# Fitting a nanobody to a Paracoccus response regulator

How can a binder cover a greasy patch without stranding the charges around it? The target, a response regulator from Paracoccus (possibly one domain of it), poses this problem where a helix rich in alanine lies beside strands and loops. Nonpolar side chains there mingle with aspartates, arginines and backbone groups that need partners once water is displaced.

Target sequence: MMYRIMIVEDEYWTAMHLANEARDRRAIVLGPISSIEKAVKFLEGPEPPDVAILDIQLRFDEVFPLADMMREARIPFIFATGYEPEDLPERFSDVPHFVKPFMGGECIEAVLDLAAAKRAAE

Starting nanobody: QVQLVESGGGLVQAGGSLRLSCAASGRTLSVYSMAWFRQAPGKEREFVAAVKWNGKTDYADSVKGRFTISRDNAKNTVFLQMNSLKPEDTAVYYCAAKIAGLRPDWGDGADYWGQGTQVTVSS

A model of the two together, with the target as the first chain:
């Protein structure tokens, strides 16, 4: 069964690269989405993502409420950002973090591993 | 379907050392945060040490400087090196795993628990 990866990223080339890497690994891409509002609508919709990649460069203070919503929904996610782990709120210190520049394939592989781990725990 | 199996427990005199191992089967540990807990008779289970997905560690105050947690993702194994053991360290030690990022702290429990291994420290 294919995993549904939500990609929240507003930089076009990064978004397309992550989407292509995901599709090459036979995942379904939700997005890329460039707004927090649209990401929330996917979470509240009938077929939520299995896993997400969140770029906190969109709006730093808006991405963390989205991450809180994903945790509440028990949807695993990673941060893909220019920020170091020490710059993140402590409540997210255990969230996997890829600091730009990163290899898109490694990011997608980590995200797919998280999706698989979540499905196995259910 | 991760199964965690602890080993390395036993009887040791105060001041001695033991190394506990937690072997995982079913899935790789690379996307889990791992921890050791312990439970002495008549007491509540307590946190001992954790190692996060990114390798960062955390320890209970009672074991800092004496215990070291580590992980070897290639061997799918987590270790707890216990030095300068005290009778108060006597307990059943449990390995635990949680999916990285989903639980804010260990107080909400873990996704998987091992069966435990007994450590007994004699005076």
């Amino acid at each position: 069964m294919m995993y549904r990866i939500m990609i929240v990223e507003d930089e076009y080339w990064t978004a397309m690269h992550l989407a292509n890497e995901a599709r090459d690994r036979r995942a379904i891409v939700l997005g890329p989405i460039s707004s927090i509002e649209k990401a929330v609508k996917f979470l509240e919709g009938p077929e939520p993502p299995d896993v997400a990649i969140l770029d906190i460069q969109l709006r730093f203070d808006e991405v963390f409420p989205l991450a809180d919503m994903m945790r509440e929904a028990r949807i695993p996610f990673i941060f893909a950002t220019g920020y170091e782990p020490e710059d993140l709120p402590e409540r997210f210190s255990d969230v996997p973090h890829f600091v730009k520049p990163f290899m898109g394939g490694e990011c997608i592989e980590a995200v797919l591993d998280l999706a698989a781990a979540k499905r196995a725990a259910e | 379907q991760v199964q965690l199996v602890e080993s390395g427990g036993g009887l040791v005199q105060a001041g001695g050392s033991l190394r506990l191992s937690c072997a995982a089967s079913g899935r790789t540990l690379s996307v889990y945060s791992m921890a050791w807990f312990r439970q002495a008779p008549g007491k509540e289970r307590e946190f001992v040490a954790a190692v996060k997905w990114n390798g960062k560690t955390d320890y209970a105050d009672s074991v800092k400087g004496r215990f070291t947690i580590s992980r070897d993702n290639a061997k799918n194994t987590v270790f707890l090196q216990m030095n300068s053991l005290k009778p108060e360290d006597t307990a059943v030690y449990y390995c635990a795993a949680k999916i990285a990022g989903l639980r804010p702290d260990w107080g909400d429990g873990a996704d998987y628990w091992g069966q435990g291994t007994q450590v007994t420290v004699s005076s």

Residues are numbered sequentially along each chain, not by an antibody scheme, and every mutation is in the nanobody. All structures and effects here come from comparing computer predictions, not from measurements. Each variant is judged against the working design, the best one so far.

## 1. Tyr32 to Met

Tyr32, in CDR1, rests against the target's Ala117. Can flexible methionine stand in for its ring?

Predicted binding is essentially unchanged, and tyrosine stays. Met32 only grazes Ala117, while the binder's Tyr112 gains a hydrogen bond to that residue's backbone and contact with target Ala120, perhaps compensating.

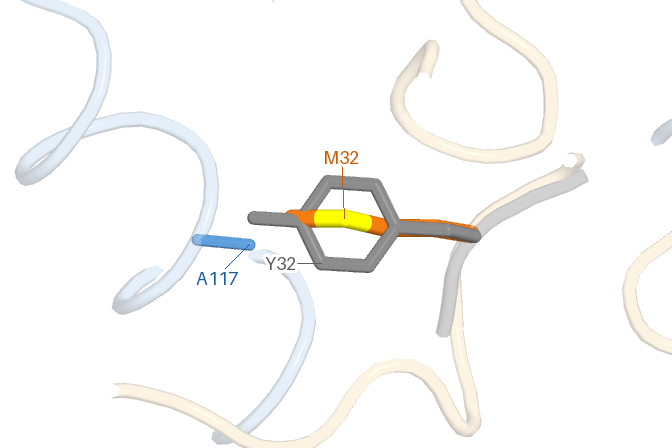
Tyr32 to Met beside target Ala117, with the old side chain gray, the new one orange and target residues blue. Only one of the repeated predictions is pictured each time, with dashes for its possible hydrogen bonds; the text follows the consensus of the predictions, so the two can differ.

## 2. Tyr32 to Phe and Lys52 to Asp

Tyr32 touches target Ala117, and Lys52 in CDR2 hydrogen-bonds to target Ser93. What if one loses its hydroxyl and the other reverses its charge?

The calculation is indifferent, so neither mutation is kept. Phe32 preserves the packing, while Asp52 hardly reaches Ser93. Neither the hydroxyl nor the lysine's bond seems essential at this stage.

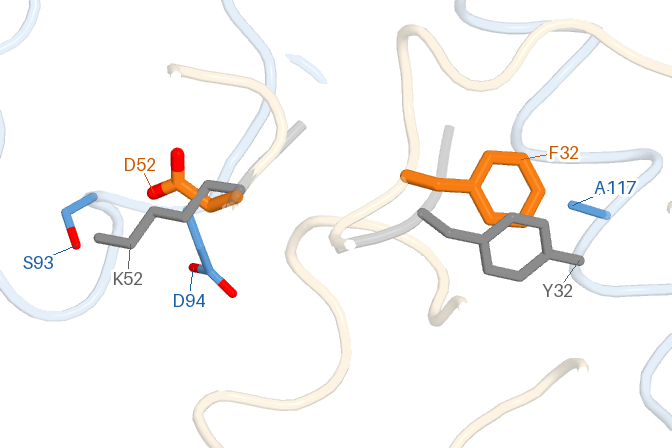
Tyr32 to Phe and Lys52 to Asp, with target Ser93, Asp94 and Ala117.

## 3. Pro104 to Gly

Pro104, in CDR3, merely brushes the target's Arg71. What does glycine do in its place?

It is predicted to diminish binding, and no reliable pose emerges. So light a contact explains little; proline may instead restrain a loop that glycine loosens.

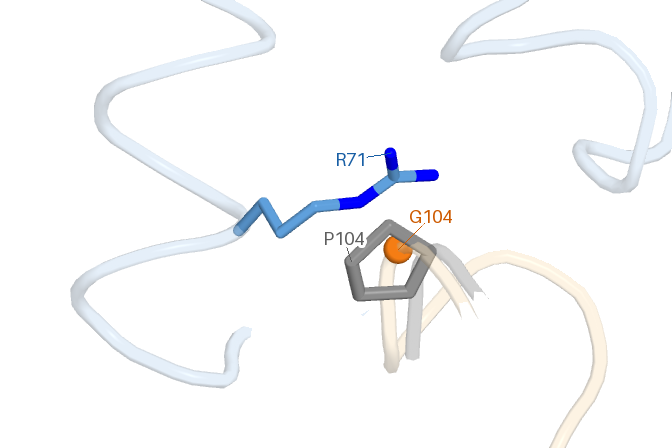
Pro104 to Gly near target Arg71.

## 4. Lys52 to Val and Gly101 to Leu

Lys52 bonds to target Ser93, and the backbone of Gly101 in CDR3 bonds to target Arg71 and Asp94. How do two hydrophobic replacements fare?

This variant is a far poorer predicted binder, with no trustworthy placement. Since position 52 has already tolerated a change, crowding by Leu101 is the likelier cause, though the pair cannot be separated.

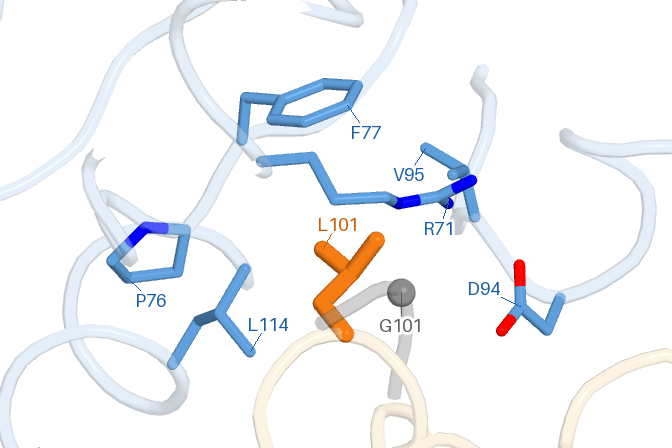
Gly101 to Leu among target Arg71, Pro76, Phe77 and Asp94.

## 5. Lys52 to Glu and Ile99 to Ala

Ile99, in CDR3, lies against target Ala117 and Lys118. What happens when it shrinks to alanine while Lys52, the partner of target Ser93, becomes glutamate?

The calculation strongly disfavors the pair and leaves the pose uncertain. Lost hydrophobic cover on the helix is a plausible reason, but the glutamate may contribute.

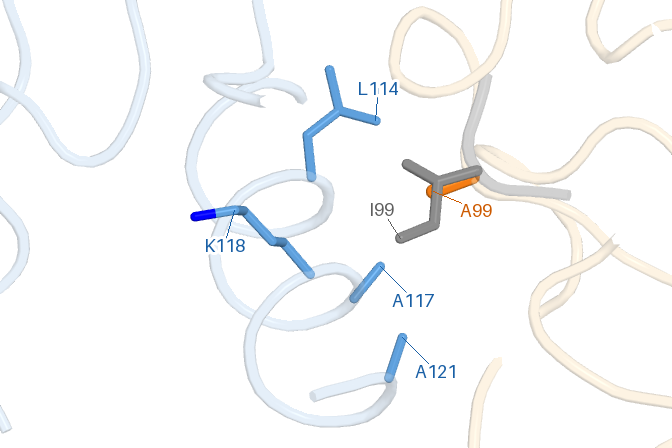
Ile99 to Ala facing target Leu114, Ala117, Lys118 and Ala121.

## 6. Ile99 to Leu and Asp108 to Arg

Suppose Ile99, on target Ala117 and Lys118, keeps its size but changes its branching, while Asp108, a CDR3 residue without a steady target contact, turns positive. What follows?

Predicted binding falls sharply, and the contacts cannot be assigned. The site may need isoleucine's shape, or arginine may disturb the loop.

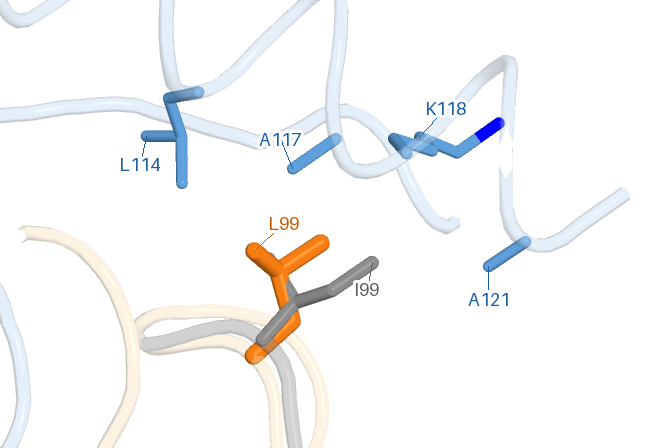
Ile99 to Leu facing target Leu114, Ala117, Lys118 and Ala121.

## 7. Ser30 to Leu

Ser30, in CDR1, scarcely meets target Asp113. Does a larger, nonpolar side chain matter here?

The prediction stays level, and serine remains. Leu30 reaches target Phe98, but the binder's Tyr112 loses contact with target Ala121, so gain and loss may cancel.

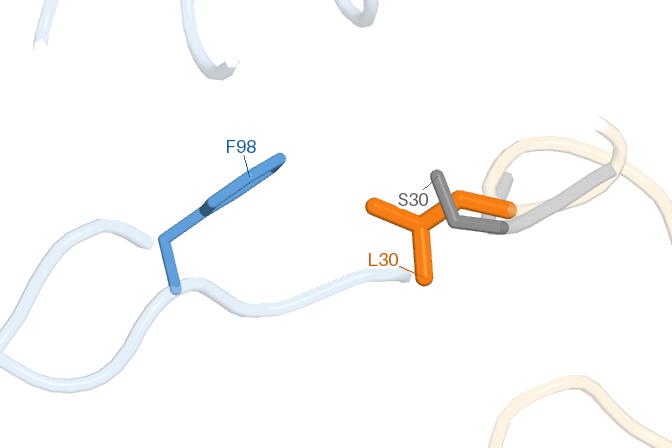
Ser30 to Leu near target Phe98, with the old binder overlaid on the new pose.

## 8. Ala100 to Val

Ala100, in CDR3, sits on the target's Pro96. What do two extra methyl groups bring?

They make a poorer predicted binder, whose position is uncertain. Branching so close to the backbone may fit this spot badly.

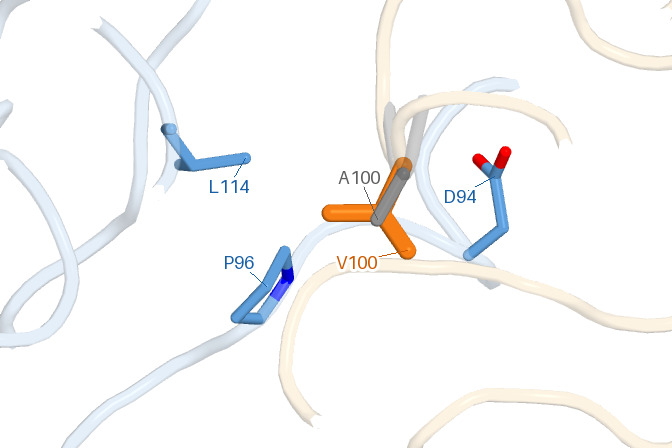
Ala100 to Val with target Asp94, Pro96 and Leu114.

## 9. Tyr112 to Leu

Tyr112, at the end of CDR3, leans on target Ala121. How does smaller, nonaromatic leucine compare?

Leucine is predicted to boost binding and enters the working design. It makes no steady target contact itself, although the binder's Arg27 now touches target Ala117. The contacts do not clearly explain the gain.

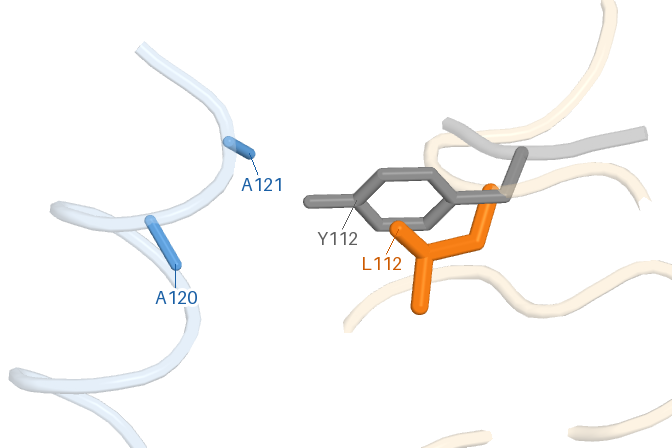
Tyr112 to Leu beside target Ala120 and Ala121.

## 10. Tyr32 to Lys

Tyr32 still covers target Ala117. Can lysine's long chain do the same job?

The mutation is heavily disfavored by the calculation, which finds no dependable pose. Given that methionine and phenylalanine are tolerated, the likely trouble is a charge against nonpolar surface.

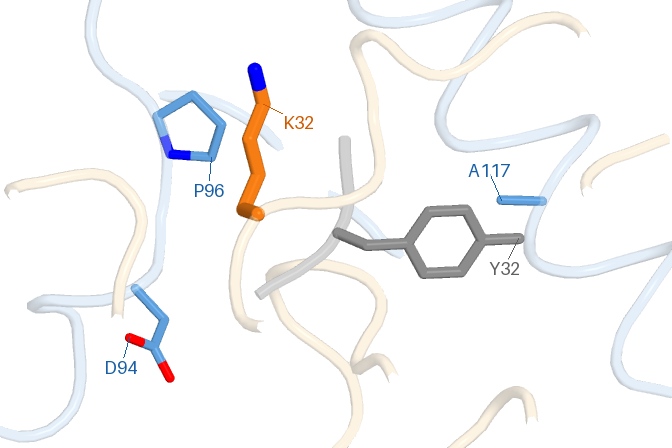
Tyr32 to Lys with target Asp94, Pro96 and Ala117.

## 11. Arg103 to Gln

Arg103, in CDR3, holds its positive charge close to the target's Arg74. What comes of neutralizing it?

Predicted binding hardly moves, so the working design keeps arginine. Gln103 only skims target Arg74 and Asp94, suggesting that removing the repulsion is worth little alone.

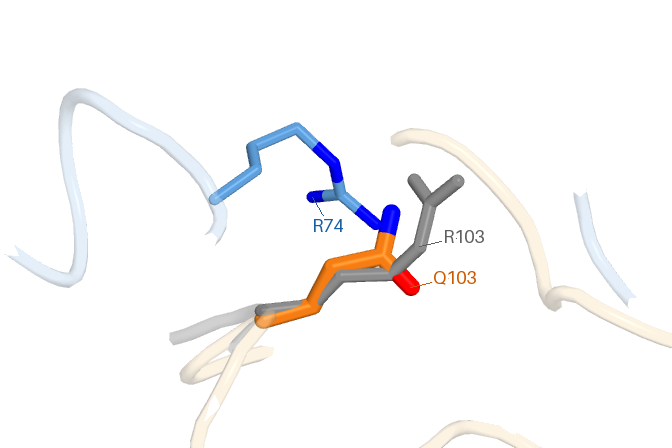
Arg103 to Gln near target Arg74.

## 12. Ala100 to Glu

Ala100 offers target Pro96 a single methyl group. What if it offers a carboxylate?

Glutamate is predicted to diminish binding greatly, and the complex has no convincing arrangement. A long, charged side chain probably suits this nonpolar spot poorly, especially near target Asp94.

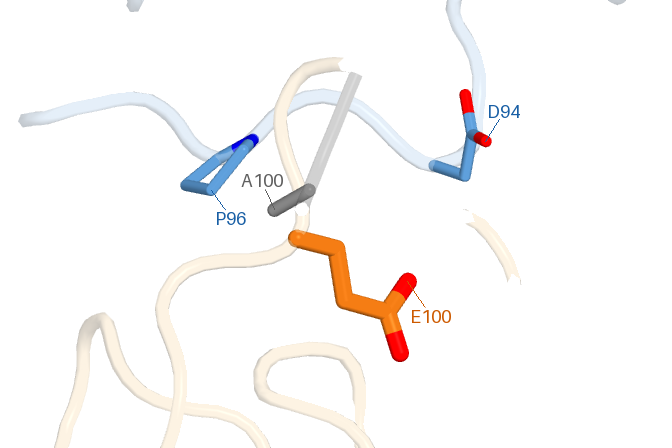
Ala100 to Glu with target Asp94 and Pro96.

## 13. Ala100 to Pro and Arg103 to Asp

Ala100 rests on target Pro96, and Arg103 faces target Arg74. What results from closing a ring at the first and reversing the charge at the second?

The variant is a far better predicted binder, and both mutations are carried forward. Pro100 contacts target Pro96 and Leu114 and forms a backbone-to-backbone hydrogen bond with target Phe77, while Asp103 just grazes Arg74. CDR1 contacts shift too, with Arg27 forming a salt bridge and Tyr32 a hydrogen bond to target Asp113. Proline may fix the loop in a matching shape and aspartate may improve the electrostatics, but neither is tested alone.

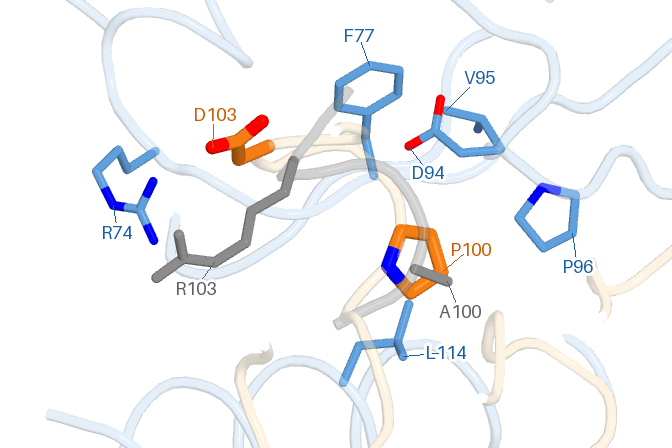
Ala100 to Pro and Arg103 to Asp among target Arg74, Phe77, Pro96 and Leu114.

## 14. Leu102 to Phe

Leu102, in CDR3, nestles among target Arg74, Ile75, Pro76 and Lys118, its backbone bonded to target Arg71. How does an aromatic ring fare there?

The calculation strongly disfavors it. Phe102 keeps those contacts and adds packing against Arg71, but Pro100 loses its bond to target Phe77 and Ile99 leaves target Pro76. The ring probably displaces the neighboring loop.

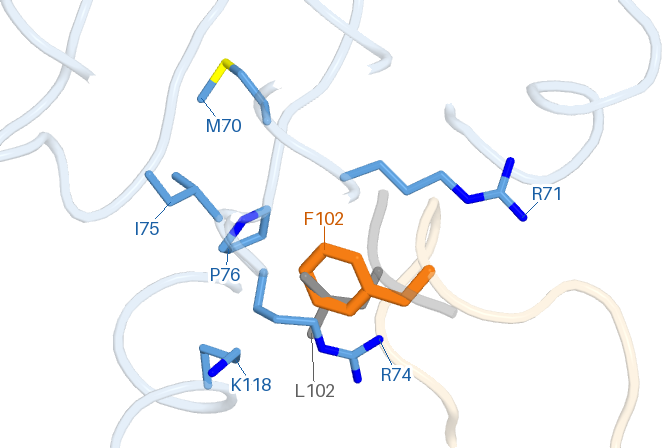
Leu102 to Phe among target Arg71, Arg74, Ile75, Pro76 and Lys118.

## 15. Arg27 to Leu

Arg27, in CDR1, lies against target Asp113 and forms a salt bridge with it. What happens with uncharged leucine?

The change is favored by the calculation and joins the working design. Leu27 has little contact with Asp113, but the binder's Thr28 now bonds to it through both backbone and side chain, and framework Val2 meets target Ala120. These new contacts may outweigh the salt bridge.

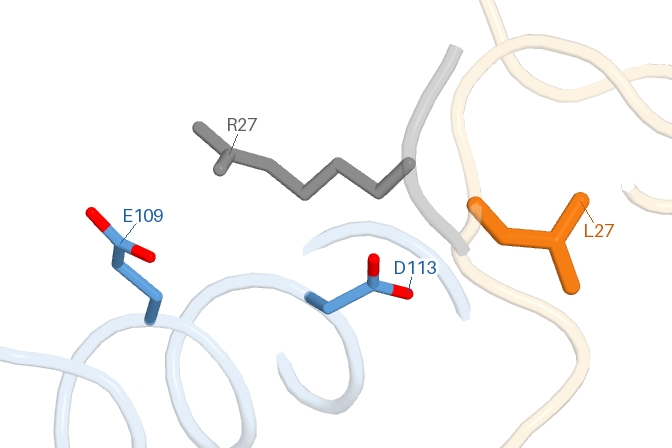
Arg27 to Leu near target Glu109 and Asp113.

## 16. Tyr32 to Trp

Tyr32 now bonds to the backbone and side chain of target Asp113 and covers target Leu114 and Ala117. Can tryptophan take over?

Predicted binding drops steeply. Trp32 retains the packing but neither hydrogen bond, and CDR3 loses the backbone bonds from Pro100 to target Phe77 and Leu102 to target Arg71. The larger ring seems to unseat the wider interface.

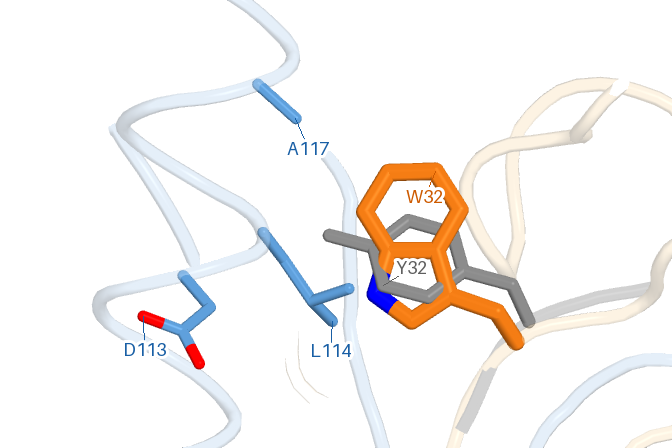
Tyr32 to Trp with target Asp113, Leu114 and Ala117.

## 17. Gly101 to Ala

Gly101 bonds through its backbone to target Arg71 and Asp94. What difference does one methyl group make?

It yields a poorer predicted binder, so glycine stays. Ala101 keeps both bonds and touches target Pro76 and Phe77, and Asp103 gains a salt bridge to target Arg74. Yet Pro100 and Leu102 lose their backbone bonds to the target, suggesting that the methyl props the loop away.

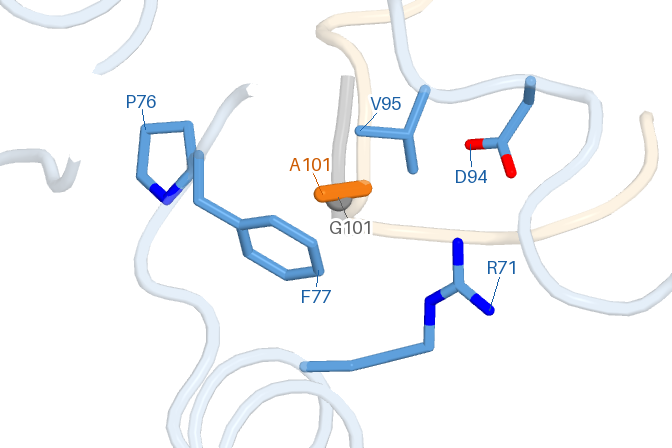
Gly101 to Ala among target Arg71, Pro76, Phe77 and Asp94.

## What this target wants

The best design carries Arg27 to Leu, Ala100 to Pro, Arg103 to Asp and Tyr112 to Leu. It is a far better predicted binder than the start, with a confidently modelled interface.

Final nanobody: QVQLVESGGGLVQAGGSLRLSCAASGLTLSVYSMAWFRQAPGKEREFVAAVKWNGKTDYADSVKGRFTISRDNAKNTVFLQMNSLKPEDTAVYYCAAKIPGLDPDWGDGADLWGQGTQVTVSS

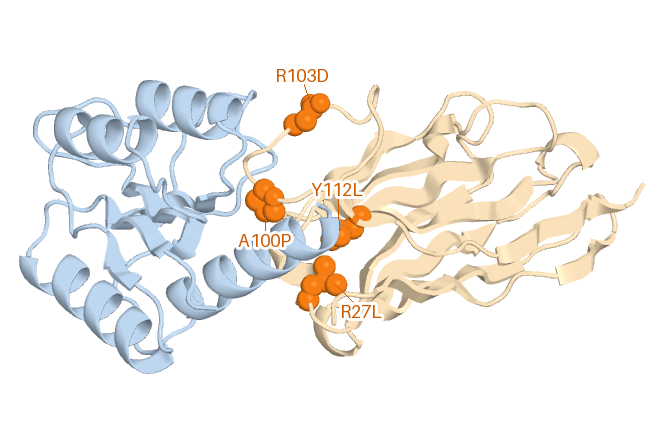
The final complex, with the target pale blue, the binder pale orange and the mutated side chains as orange spheres.

The predictions favor a closely fitted CDR3: isoleucine at 99 against the target helix, proline at 100 (tested only alongside Asp103) bonded to target Phe77, glycine at 101, leucine at 102 and proline at 104. In CDR1, they favor Thr28 and Tyr32 bonding to target Asp113, with leucine preferred to arginine at 27.

Around this core, Trp53 covers target residues 94 to 97, Lys52 and Asp111 pair with target Glu90 and Arg74 respectively, and Leu112 now rests on target Ala120 and Ala121.

The calculation disfavors lysine at 32, glutamate or valine at 100, glycine at 104, and extra bulk at 32, 101 or 102. On this surface, added packing appears to be a poor trade when it costs backbone hydrogen bonds.